# Reading an antibody interface on a bacterial YedF-like protein

The target is a sulfurtransferase-like selenium metabolism protein, YedF, from bacteria; the sequence shown may be one domain of it. The binder is an antibody Fv, one heavy-chain and one light-chain variable domain. Residues are numbered sequentially along each chain as shown.

Target sequence: MEKEKQSVVNITSDKMGRGDDDLGGILMQSFVNTLIKLDPIPSKIIFYNSAVTLCIESSPVVDSLKELENKGVELLICGTCADFFDIKDKIGAGTISNMYTILETLNSADRVITP

The site is compact and mixed in character. Helices supply Thr80, Asp83, Phe84, Phe85 and Met99. Strands supply Cys78, Thr95, Ile96 and Ser97. Loops add Asp86, Lys88, Asp89, Ile91, Gly94 and Asn98. A binder therefore meets three acids, one base, exposed aromatic rings and a small strand edge, all close together.

Starting binder, heavy chain then light chain: VH: QVQLQESGAELVRPGASVKLSCKASGYTFTVLHMNWVKQRPGQGLEWIGNILIKNGRTNYNQKFKDKATLTVDKSSNTAYIQLSSPTSEDSAVYYCTRRGEEPDYWGQGTTLTVSA VL: DIQLTQSPALMSASPGEKVTMTCSASSSIQELYWYQQKPRSSPKPWIYLNSKLTSGVPARFSGSGSGTSYSLTISSMEAEDAATYYCQQDYSYPRTFGGGTKLELK

Co-folded model of the target and the binder:
Amino acid sequence: MEKEKQSVVNITSDKMGRGDDDLGGILMQSFVNTLIKLDPIPSKIIFYNSAVTLCIESSPVVDSLKELENKGVELLICGTCADFFDIKDKIGAGTISNMYTILETLNSADRVITP
Amino acid sequence: QVQLQESGAELVRPGASVKLSCKASGYTFTVLHMNWVKQRPGQGLEWIGNILIKNGRTNYNQKFKDKATLTVDKSSNTAYIQLSSPTSEDSAVYYCTRRGEEPDYWGQGTTLTVSA
Amino acid sequence: DIQLTQSPALMSASPGEKVTMTCSASSSIQELYWYQQKPRSSPKPWIYLNSKLTSGVPARFSGSGSGTSYSLTISSMEAEDAATYYCQQDYSYPRTFGGGTKLELK
């Protein structure tokens, strides 16, 4: 099979699931830290709303995101969201994007994983 | 649909504080910053600062920190810039602008003239 | 503060010529915008997010670049393209504008 399936991870919050926020935070860290182990590795990861805060230099997951980026995973950060949280110049991993590119990425994906 | 309507031209004497307004209409967009930009006659553009309408959080260009005060009235969706102790250096067109997911929106500009 | 240096400050082009102007940032950024301004008019959004054309901007315009080096290109100059073009970064506080490139019809 020469065509690769394109998995996209759509991270919509800094917390995985609803319920306990402290547990959700730990689960999201574990989720992000484990992504490098997938086969195939996702091609792109999207961050919007509070998820953009995972991408800042001080984030506990920034090193994992940098490793993913170094392996060719494209990290797309909602620009409006990064502006809302005043973190644009604190981004340690990923590229500021826009809603059109985010929608195009989701619409063209073979599979979307939303934690 | 989004419109930014700025207050009318102002002529002030040096030292007379002045307050310019920018009224936003359209959707609720309190989660976007309102930015202010200065352009002196025949000159380039300078970013003054911004304010988040939702909670009044401000970011200032240090150059303007002692000159400009940004405020907002959430009930009327209006942003304000107050210029303290105006001098001839403050004579300029002042724009309010908003950046969202789409290209930004600009007000028509307010001309401020500080006459000796 | 991130300083944006636009080059050249002034240029001329004949109809049909390819035009390229540059915007250099003093440190790496991710968000660069371009504005067109004609005399006695407000700046008009022209290119956003480095390369995306604002609605109504002719297809002969393009933007490119990353990091510290950005450019605006007109594939074939038209008389209506004579204007001053400003770049602006919206990545780091304070937001900053370039000094402008004035493009004249030759």

Structures and outcomes here are all computed: each result is a forecast of how binding changes, and no experiment stands behind it. Each trial applies its substitutions to the current lead, the best design so far, and replaces that lead only if it comes out ahead.

## Trial 1: heavy-chain E101F, light-chain Y91I and S92Q

Heavy-chain E101F, in CDR-H3, joins light-chain Y91I and S92Q, both in CDR-L3. The trio underperforms the starting design in silico, so the lead stays. In that lead, heavy-chain Glu101 hydrogen-bonds to target Thr80 and to the backbone of Met99. Light-chain Tyr91 lies against Lys88, Asp89 and Ile96, while Ser92 hydrogen-bonds to Asp89. The new complex is modelled too uncertainly for its contacts to be read. One plausible factor is that Phe101 has no polar group to replace glutamate's hydrogen bonds.

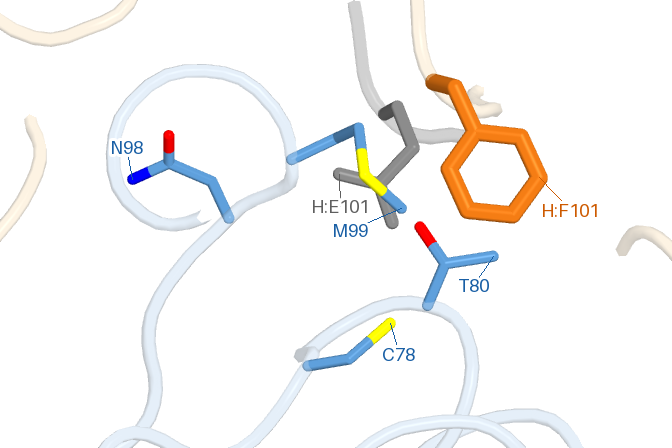
Close-up of heavy-chain E101F (old side chain gray, new one orange) with target residues Cys78, Thr80, Asn98 and Met99 in blue. Each close-up shows one of several predicted models, with close polar atoms joined by dashes; only those that persist from model to model count as bonds in the text.

## Trial 2: heavy-chain L52S and N59M

Both substitutions, heavy-chain L52S and N59M, sit in CDR-H2. Together they are predicted to weaken binding, and the lead is unchanged. Leu52 had packed against target Phe84, and Ser52 makes no lasting contact. Asn59 had hydrogen-bonded to Asp86, which Met59 only grazes. Heavy-chain His33 picks up contacts with Phe84, but Arg57 gives up its hydrogen bond to that residue's backbone. The likely reason is a mismatch of character: a small polar group now faces an aromatic ring, and a nonpolar one faces an acid.

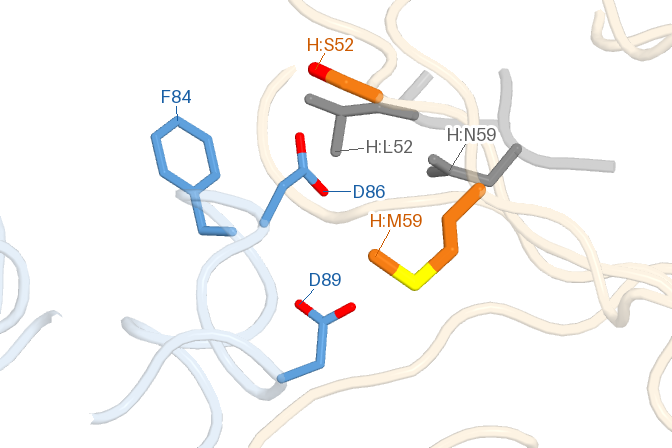
Close-up of heavy-chain N59M and L52S with target residues Phe84, Asp86 and Asp89.

## Trial 3: heavy-chain V31I, light-chain E31H

Heavy-chain V31I, in CDR-H1, is paired with light-chain E31H, in CDR-L1. The pair falls far behind in the prediction, and the lead stands. Heavy-chain Val31 had rested on target Phe84; light-chain Glu31 had formed a salt bridge with Lys88 and packed against Ile96. The model does not place the new complex reliably, so the replacement contacts are unknown. Losing glutamate's negative charge opposite Lys88 may contribute, though the two substitutions cannot be separated.

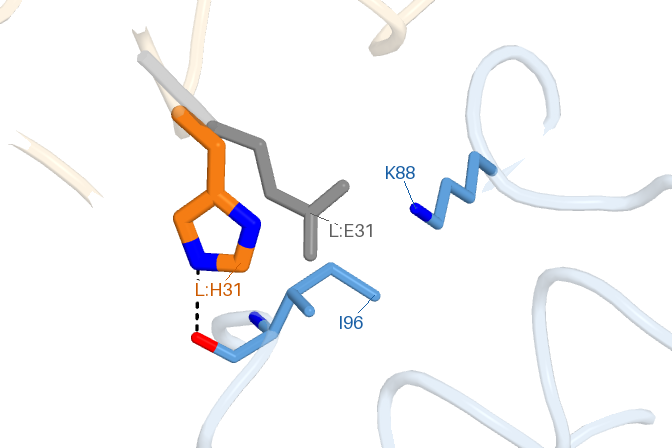
Close-up of light-chain E31H with target residues Lys88 and Ile96.

## Trial 4: heavy-chain N59K, light-chain K52N and Y91F

Heavy-chain N59K (CDR-H2) is combined with light-chain K52N (CDR-L2) and Y91F (CDR-L3). This set outperforms the starting design in silico and becomes the current lead. Lys59 exchanges asparagine's hydrogen bond to target Asp86 for a salt bridge. On the light chain, Asn52 touches Asn98 more lightly than Lys52 did, and Phe91 has only slight contact with Lys88 and Asp89. Heavy-chain Arg57 shifts from its salt bridge with Asp86 to a hydrogen bond with the backbone of Asp83. The new opposite-charge pairing at Asp86 is a plausible source of the gain, but no variant here isolates it.

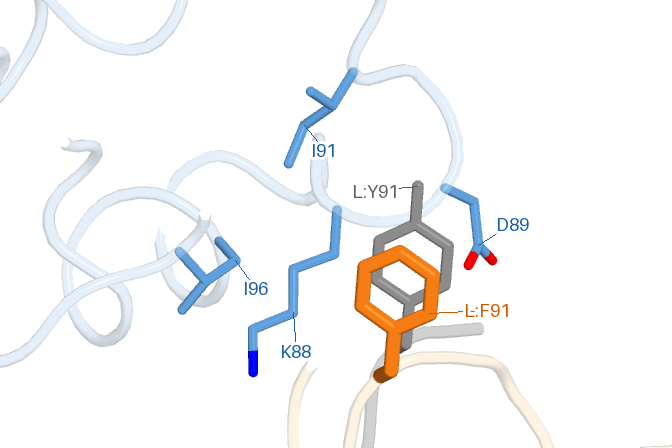
Close-up of light-chain Y91F with target residues Lys88, Asp89, Ile91 and Ile96.

## Trial 5: heavy-chain L52Y, light-chain D90Q and S92N

Heavy-chain L52Y in CDR-H2 comes with light-chain D90Q and S92N in CDR-L3. The combination is expected to reduce affinity by a wide margin, and the Trial 4 design remains the lead. Tyr52 still packs against target Phe84, as Leu52 did. Light-chain Asp90 had a salt bridge and a backbone hydrogen bond to Lys88; Gln90 keeps only slight contact. Ser92 had been near Asp89, and Asn92 has no steady partner. Thinner contact around Lys88 may be part of the cause.

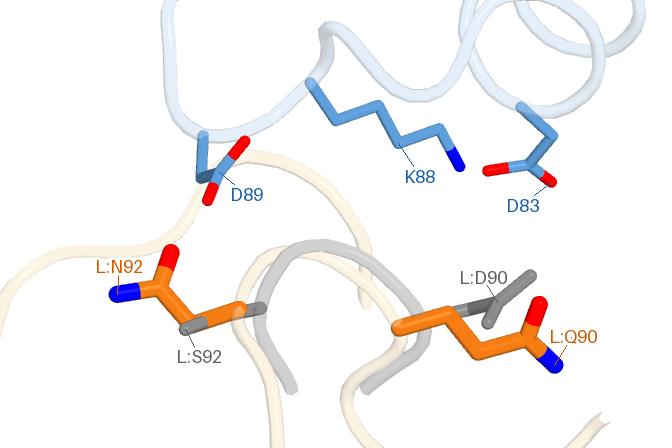
Close-up of light-chain D90Q and S92N with target residues Asp83, Lys88 and Asp89.

## Trial 6: heavy-chain L32Q, light-chain F91L

Here heavy-chain L32Q (CDR-H1) accompanies light-chain F91L (CDR-L3). The modelled interaction gets much weaker, and the lead holds. Heavy-chain Leu32 had only a light touch on target Thr80, which Gln32 loses. Light-chain Leu91 actually gains, packing against Asp89 and forming a backbone-to-backbone hydrogen bond with it. Heavy-chain Lys59 loses its salt bridge with Asp86 while Arg57 regains one there. These mixed changes do not account for so large a drop.

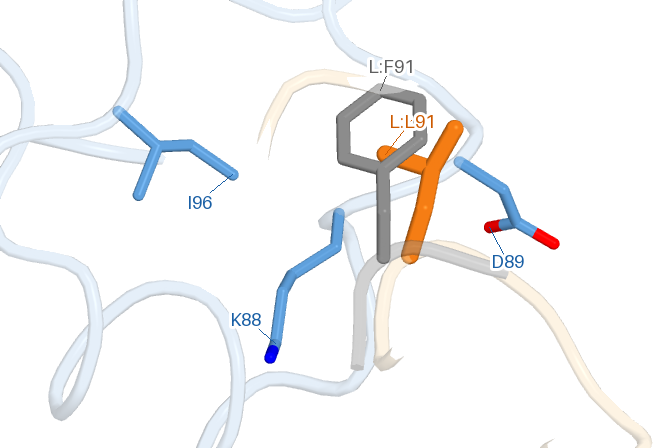
Close-up of light-chain F91L with target residues Lys88, Asp89 and Ile96.

## Trial 7: heavy-chain V31I and K54R, light-chain L49P

Heavy-chain V31I (CDR-H1) and K54R (CDR-H2) are tried with light-chain L49P (CDR-L2). The result is far behind in the prediction, leaving the lead in place. Val31 and Lys54 had both packed against target Phe84; Ile31 and Arg54 make only slight contact with it. Light-chain Leu49 had covered Ser97 and Asn98, whereas Pro49 offers a backbone hydrogen bond to Asn98. Reduced packing around the nonpolar Phe84 ring is one reasonable explanation, shared among several changes.

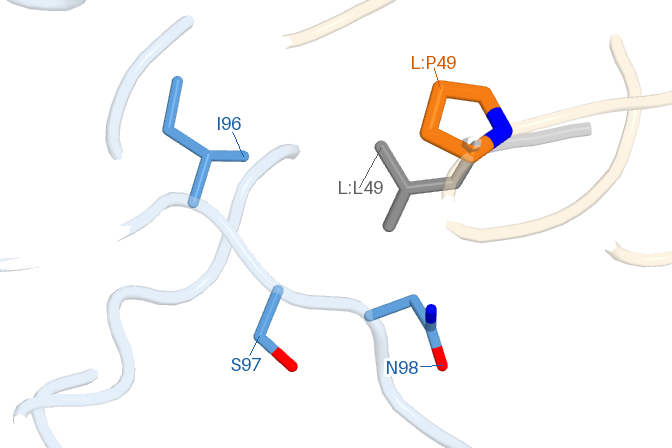
Close-up of light-chain L49P with target residues Ile96, Ser97 and Asn98.

## Trial 8: light-chain L49F and S92R

Light-chain L49F lies in CDR-L2 and S92R in CDR-L3. The pair is predicted to strengthen binding, and this design becomes the current lead. Phe49 keeps leucine's contacts with target Ser97 and Asn98 and adds Ile96. Ser92 had only brushed Asp89; Arg92 packs against it and hydrogen-bonds to the backbone of Lys88. Light-chain Gln30 and Phe91 also come to rest on Ile96. Arginine's positive charge plausibly suits the neighborhood of Asp89, although the two substitutions were not tested apart.

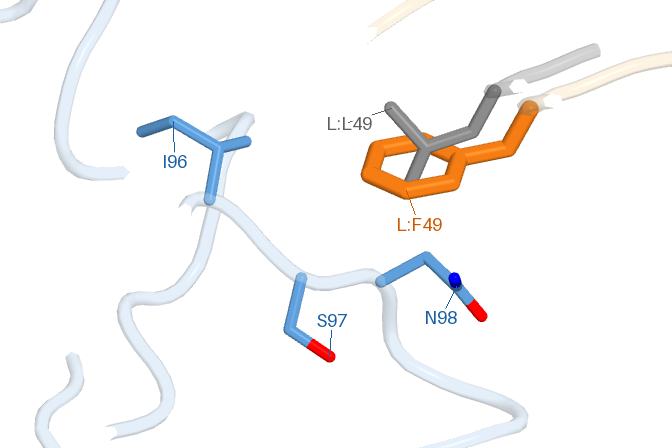
Close-up of light-chain L49F with target residues Ile96, Ser97 and Asn98.

## Trial 9: heavy-chain H33Y and R57Y, light-chain F91I

Heavy-chain H33Y (CDR-H1) and R57Y (CDR-H2) join light-chain F91I (CDR-L3). Together they are expected to reduce affinity greatly, and the Trial 8 design stays in the lead. In it, His33 packs against target Asp83, Arg57 hydrogen-bonds to the backbones of Asp83 and Phe84 and lies beside Asp86, and light-chain Phe91 covers Ile96. The new binding pose is too doubtful to assign contacts. Removing arginine's positive charge from this acidic corner is a likely, unproven contributor.

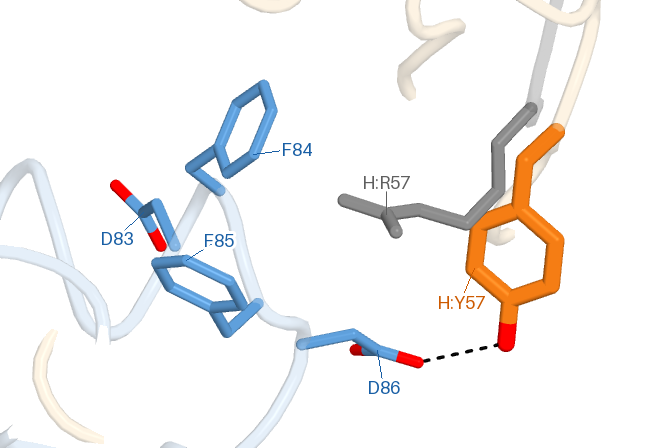
Close-up of heavy-chain R57Y with target residues Asp83, Phe84, Phe85 and Asp86.

## Trial 10: heavy-chain E101I, light-chain E31M

Heavy-chain E101I changes CDR-H3 and light-chain E31M changes CDR-L1. The design comes out behind in the prediction, so nothing is carried forward. Heavy-chain Glu101 had hydrogen bonds to target Thr80 and the Met99 backbone; Ile101 merely skims Thr80. Light-chain Met31 still packs against Ile96 but gives up glutamate's salt bridge with Lys88. Both replacements are nonpolar, and neither can supply the polar or charged contacts it displaces, which probably matters.

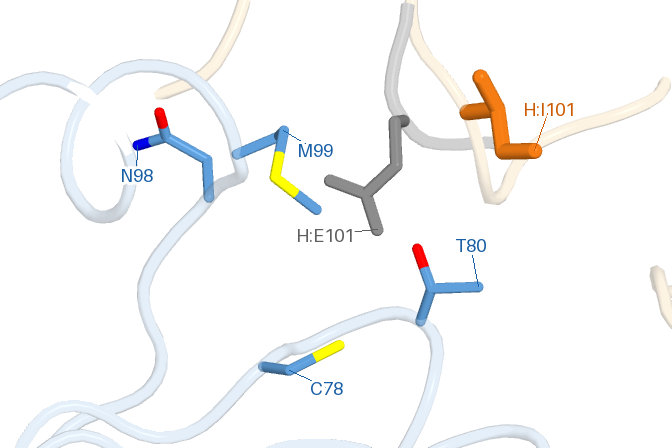
Close-up of heavy-chain E101I with target residues Cys78, Thr80, Asn98 and Met99.

## Trial 11: heavy-chain K59N, light-chain F49L and D90N

The substitutions are heavy-chain K59N (CDR-H2), light-chain F49L (CDR-L2) and light-chain D90N (CDR-L3). In silico the design performs about as well as the lead, which is therefore kept. Asn59 loses lysine's salt bridge with target Asp86, and Leu49 no longer reaches Ile96. Asn90 preserves the backbone hydrogen bond to Lys88. It also removes a negative charge that sat close to Asp83, perhaps offsetting some of the losses.

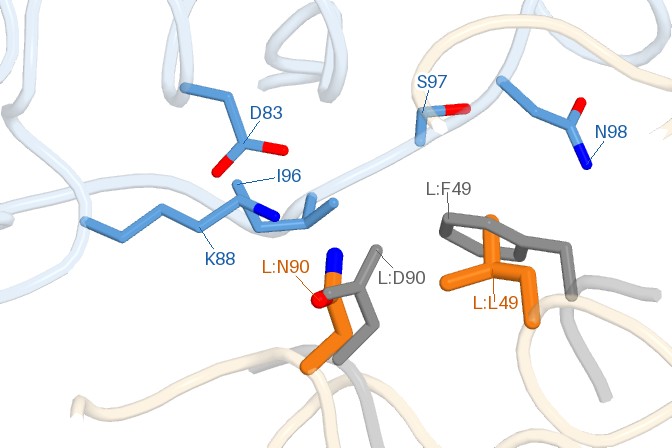
Close-up of light-chain F49L and D90N with target residues Asp83, Lys88, Ile96, Ser97 and Asn98.

## Trial 12: heavy-chain K59M, light-chain R92P and Y93L

Heavy-chain K59M (CDR-H2) is tested with light-chain R92P and Y93L (CDR-L3). The modelled interaction gets far weaker, and the lead is retained. Lys59 had a salt bridge with target Asp86, where Met59 makes only passing contact. Light-chain Arg92 had engaged the Lys88 backbone and Asp89, and Pro92 holds neither. Leu93 loses tyrosine's slight touch on Asp86. Two positive charges vanish from an acidic surface, a plausible cause even though Arg57 restores a salt bridge with Asp86.

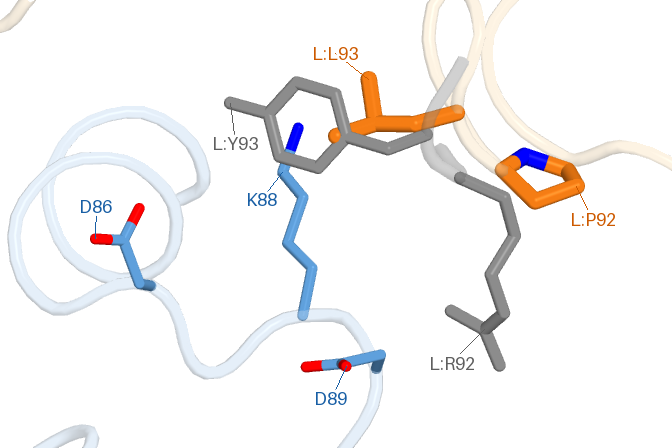
Close-up of light-chain R92P and Y93L with target residues Asp86, Lys88 and Asp89.

## Trial 13: light-chain E31Q, F49Y and N52D

All three substitutions are on the light chain: E31Q in CDR-L1, with F49Y and N52D in CDR-L2. The set underperforms in silico, and the lead does not change. Tyr49 keeps phenylalanine's packing and adds a hydrogen bond to the backbone of target Ile96. Asp52 gains a hydrogen bond to Asn98. Gln31 still hydrogen-bonds to Lys88, but being neutral it cannot keep glutamate's salt bridge, which may outweigh the additions.

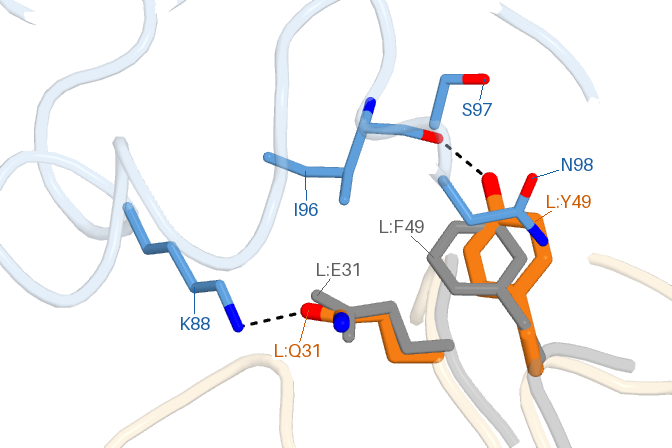
Close-up of light-chain F49Y and E31Q with target residues Lys88, Ile96, Ser97 and Asn98.

## Trial 14: heavy-chain H33K, light-chain E31D and F49I

Heavy-chain H33K (CDR-H1) is combined with light-chain E31D (CDR-L1) and F49I (CDR-L2). This design comes out ahead in the prediction and takes over as the current lead. Lys33 keeps histidine's packing on target Asp83 and adds salt bridges with Asp83 and Asp86. Light-chain Asp31 retains glutamate's salt bridge with Lys88 and its contact with Ile96. Ile49 covers less, resting on Asn98 alone. Lysine's charge between two acids is the likeliest help, though the trial does not isolate it.

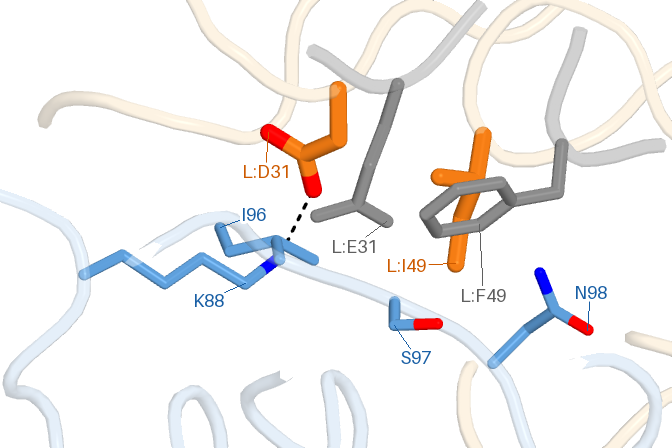
Close-up of light-chain F49I and E31D with target residues Lys88, Ile96, Ser97 and Asn98.

## Trial 15: heavy-chain K33F, light-chain N52K and F91Y

Heavy-chain K33F (CDR-H1) appears with light-chain N52K (CDR-L2) and F91Y (CDR-L3). The trio is predicted to weaken binding, so the Trial 14 design remains the lead. Phe33 packs against target Asp83 and Phe84 but forfeits lysine's salt bridges with Asp83 and Asp86. Light-chain Lys52 moves onto Tyr100, and Tyr91 keeps Ile96 but not Lys88. Heavy-chain Lys59 gains salt bridges with Asp86 and Asp89, yet the uncharged ring at position 33 plausibly costs more.

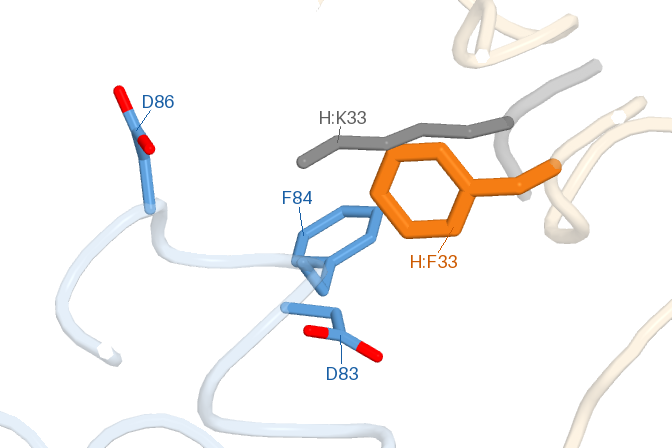
Close-up of heavy-chain K33F with target residues Asp83, Phe84 and Asp86.

## Trial 16: heavy-chain K33L, light-chain N52F and F91Q

The substitutions are heavy-chain K33L (CDR-H1), light-chain N52F (CDR-L2) and light-chain F91Q (CDR-L3). The design falls far behind in the prediction, and the lead stands. Leu33 still packs against target Asp83 without lysine's salt bridges. Light-chain Phe52 leans on Tyr100, and Gln91 keeps Ile96 but loses Lys88. The whole binder also shifts on the target, so single contacts explain less here. Loss of charge at position 33 remains a reasonable partial cause.

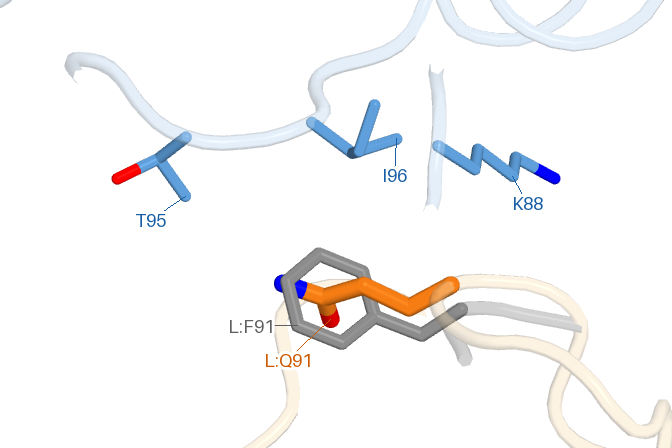
Close-up of light-chain F91Q, the old binder laid onto the new pose, with target residues Lys88, Thr95 and Ile96.

## Trial 17: heavy-chain L32S, light-chain D31E and N52L

Heavy-chain L32S (CDR-H1) is joined by light-chain D31E (CDR-L1) and N52L (CDR-L2). This combination is expected to reduce affinity strongly, and the lead is kept. Light-chain Glu31 preserves the salt bridge with target Lys88, and Leu52 packs more firmly on Asn98. Heavy-chain Ser32, however, loses leucine's contact with Thr80, and Lys54 no longer rests on Phe84. Serine's smaller side chain may explain the first loss; the size of the drop is not fully accounted for.

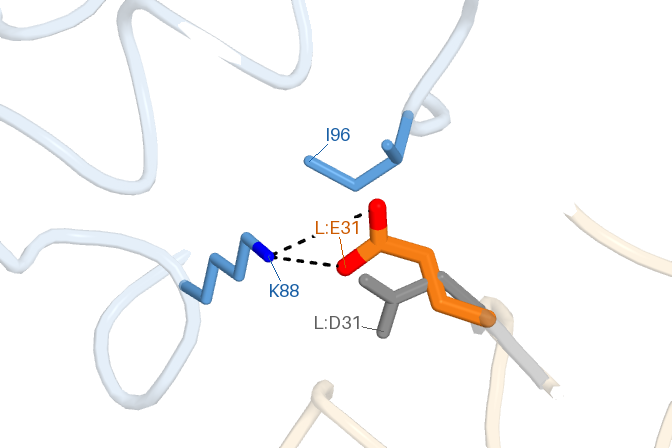
Close-up of light-chain D31E with target residues Lys88 and Ile96.

## The best design overall

The Trial 14 design is the overall best, and it is predicted to bind far better than the starting design. It carries heavy-chain H33K and N59K, and light-chain E31D, L49I, K52N, Y91F and S92R.

Best design, heavy chain then light chain: VH: QVQLQESGAELVRPGASVKLSCKASGYTFTVLKMNWVKQRPGQGLEWIGNILIKNGRTKYNQKFKDKATLTVDKSSNTAYIQLSSPTSEDSAVYYCTRRGEEPDYWGQGTTLTVSA VL: DIQLTQSPALMSASPGEKVTMTCSASSSIQDLYWYQQKPRSSPKPWIYINSNLTSGVPARFSGSGSGTSYSLTISSMEAEDAATYYCQQDFRYPRTFGGGTKLELK

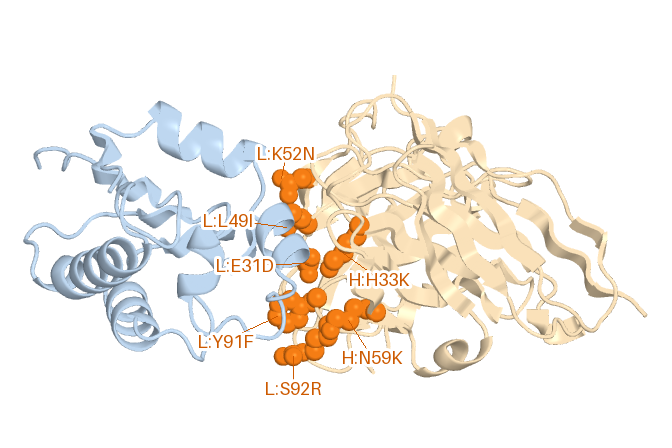
The whole final complex, target pale blue and binder pale orange, with the side chains that differ from the start as orange spheres.

## What this target wants from a binder

The predictions favor positive charge facing Asp83 and Asp86. Heavy-chain position 33 makes the clearest case: lysine arrives in a winning set, and phenylalanine and leucine both appear in losing ones. Arg57 reaches the same acids, and its one replacement, tyrosine, fares badly in company. At heavy-chain 59, lysine is acceptable but not clearly essential, since asparagine returns in a set that breaks even; methionine appears only in losing sets.

On the light chain, an acid at position 31 suits Lys88. Histidine, methionine and glutamine all sit in losing designs, while the choice between aspartate and glutamate is unsettled. Position 92 favors arginine near Asp89. Position 91 favors phenylalanine over the alternatives tried, though always alongside other changes. Position 90 seems to tolerate asparagine better than glutamine.

Nonpolar contact matters too. Heavy-chain Val31 and Leu52 cover Phe84, and Leu32 meets Thr80; every replacement tried at these positions belongs to a losing set. Light-chain 49 accepts leucine, phenylalanine or isoleucine, with proline and tyrosine in weaker designs. Heavy-chain Glu101 is best left polar and acidic, given its hydrogen bond to Thr80.

The predictions therefore advise against placing neutral side chains where a salt bridge meets Asp83, Asp86 or Lys88, and against trimming the nonpolar cover over Phe84. Because almost every lesson comes from combined substitutions, single-substitution tests would be the natural next check.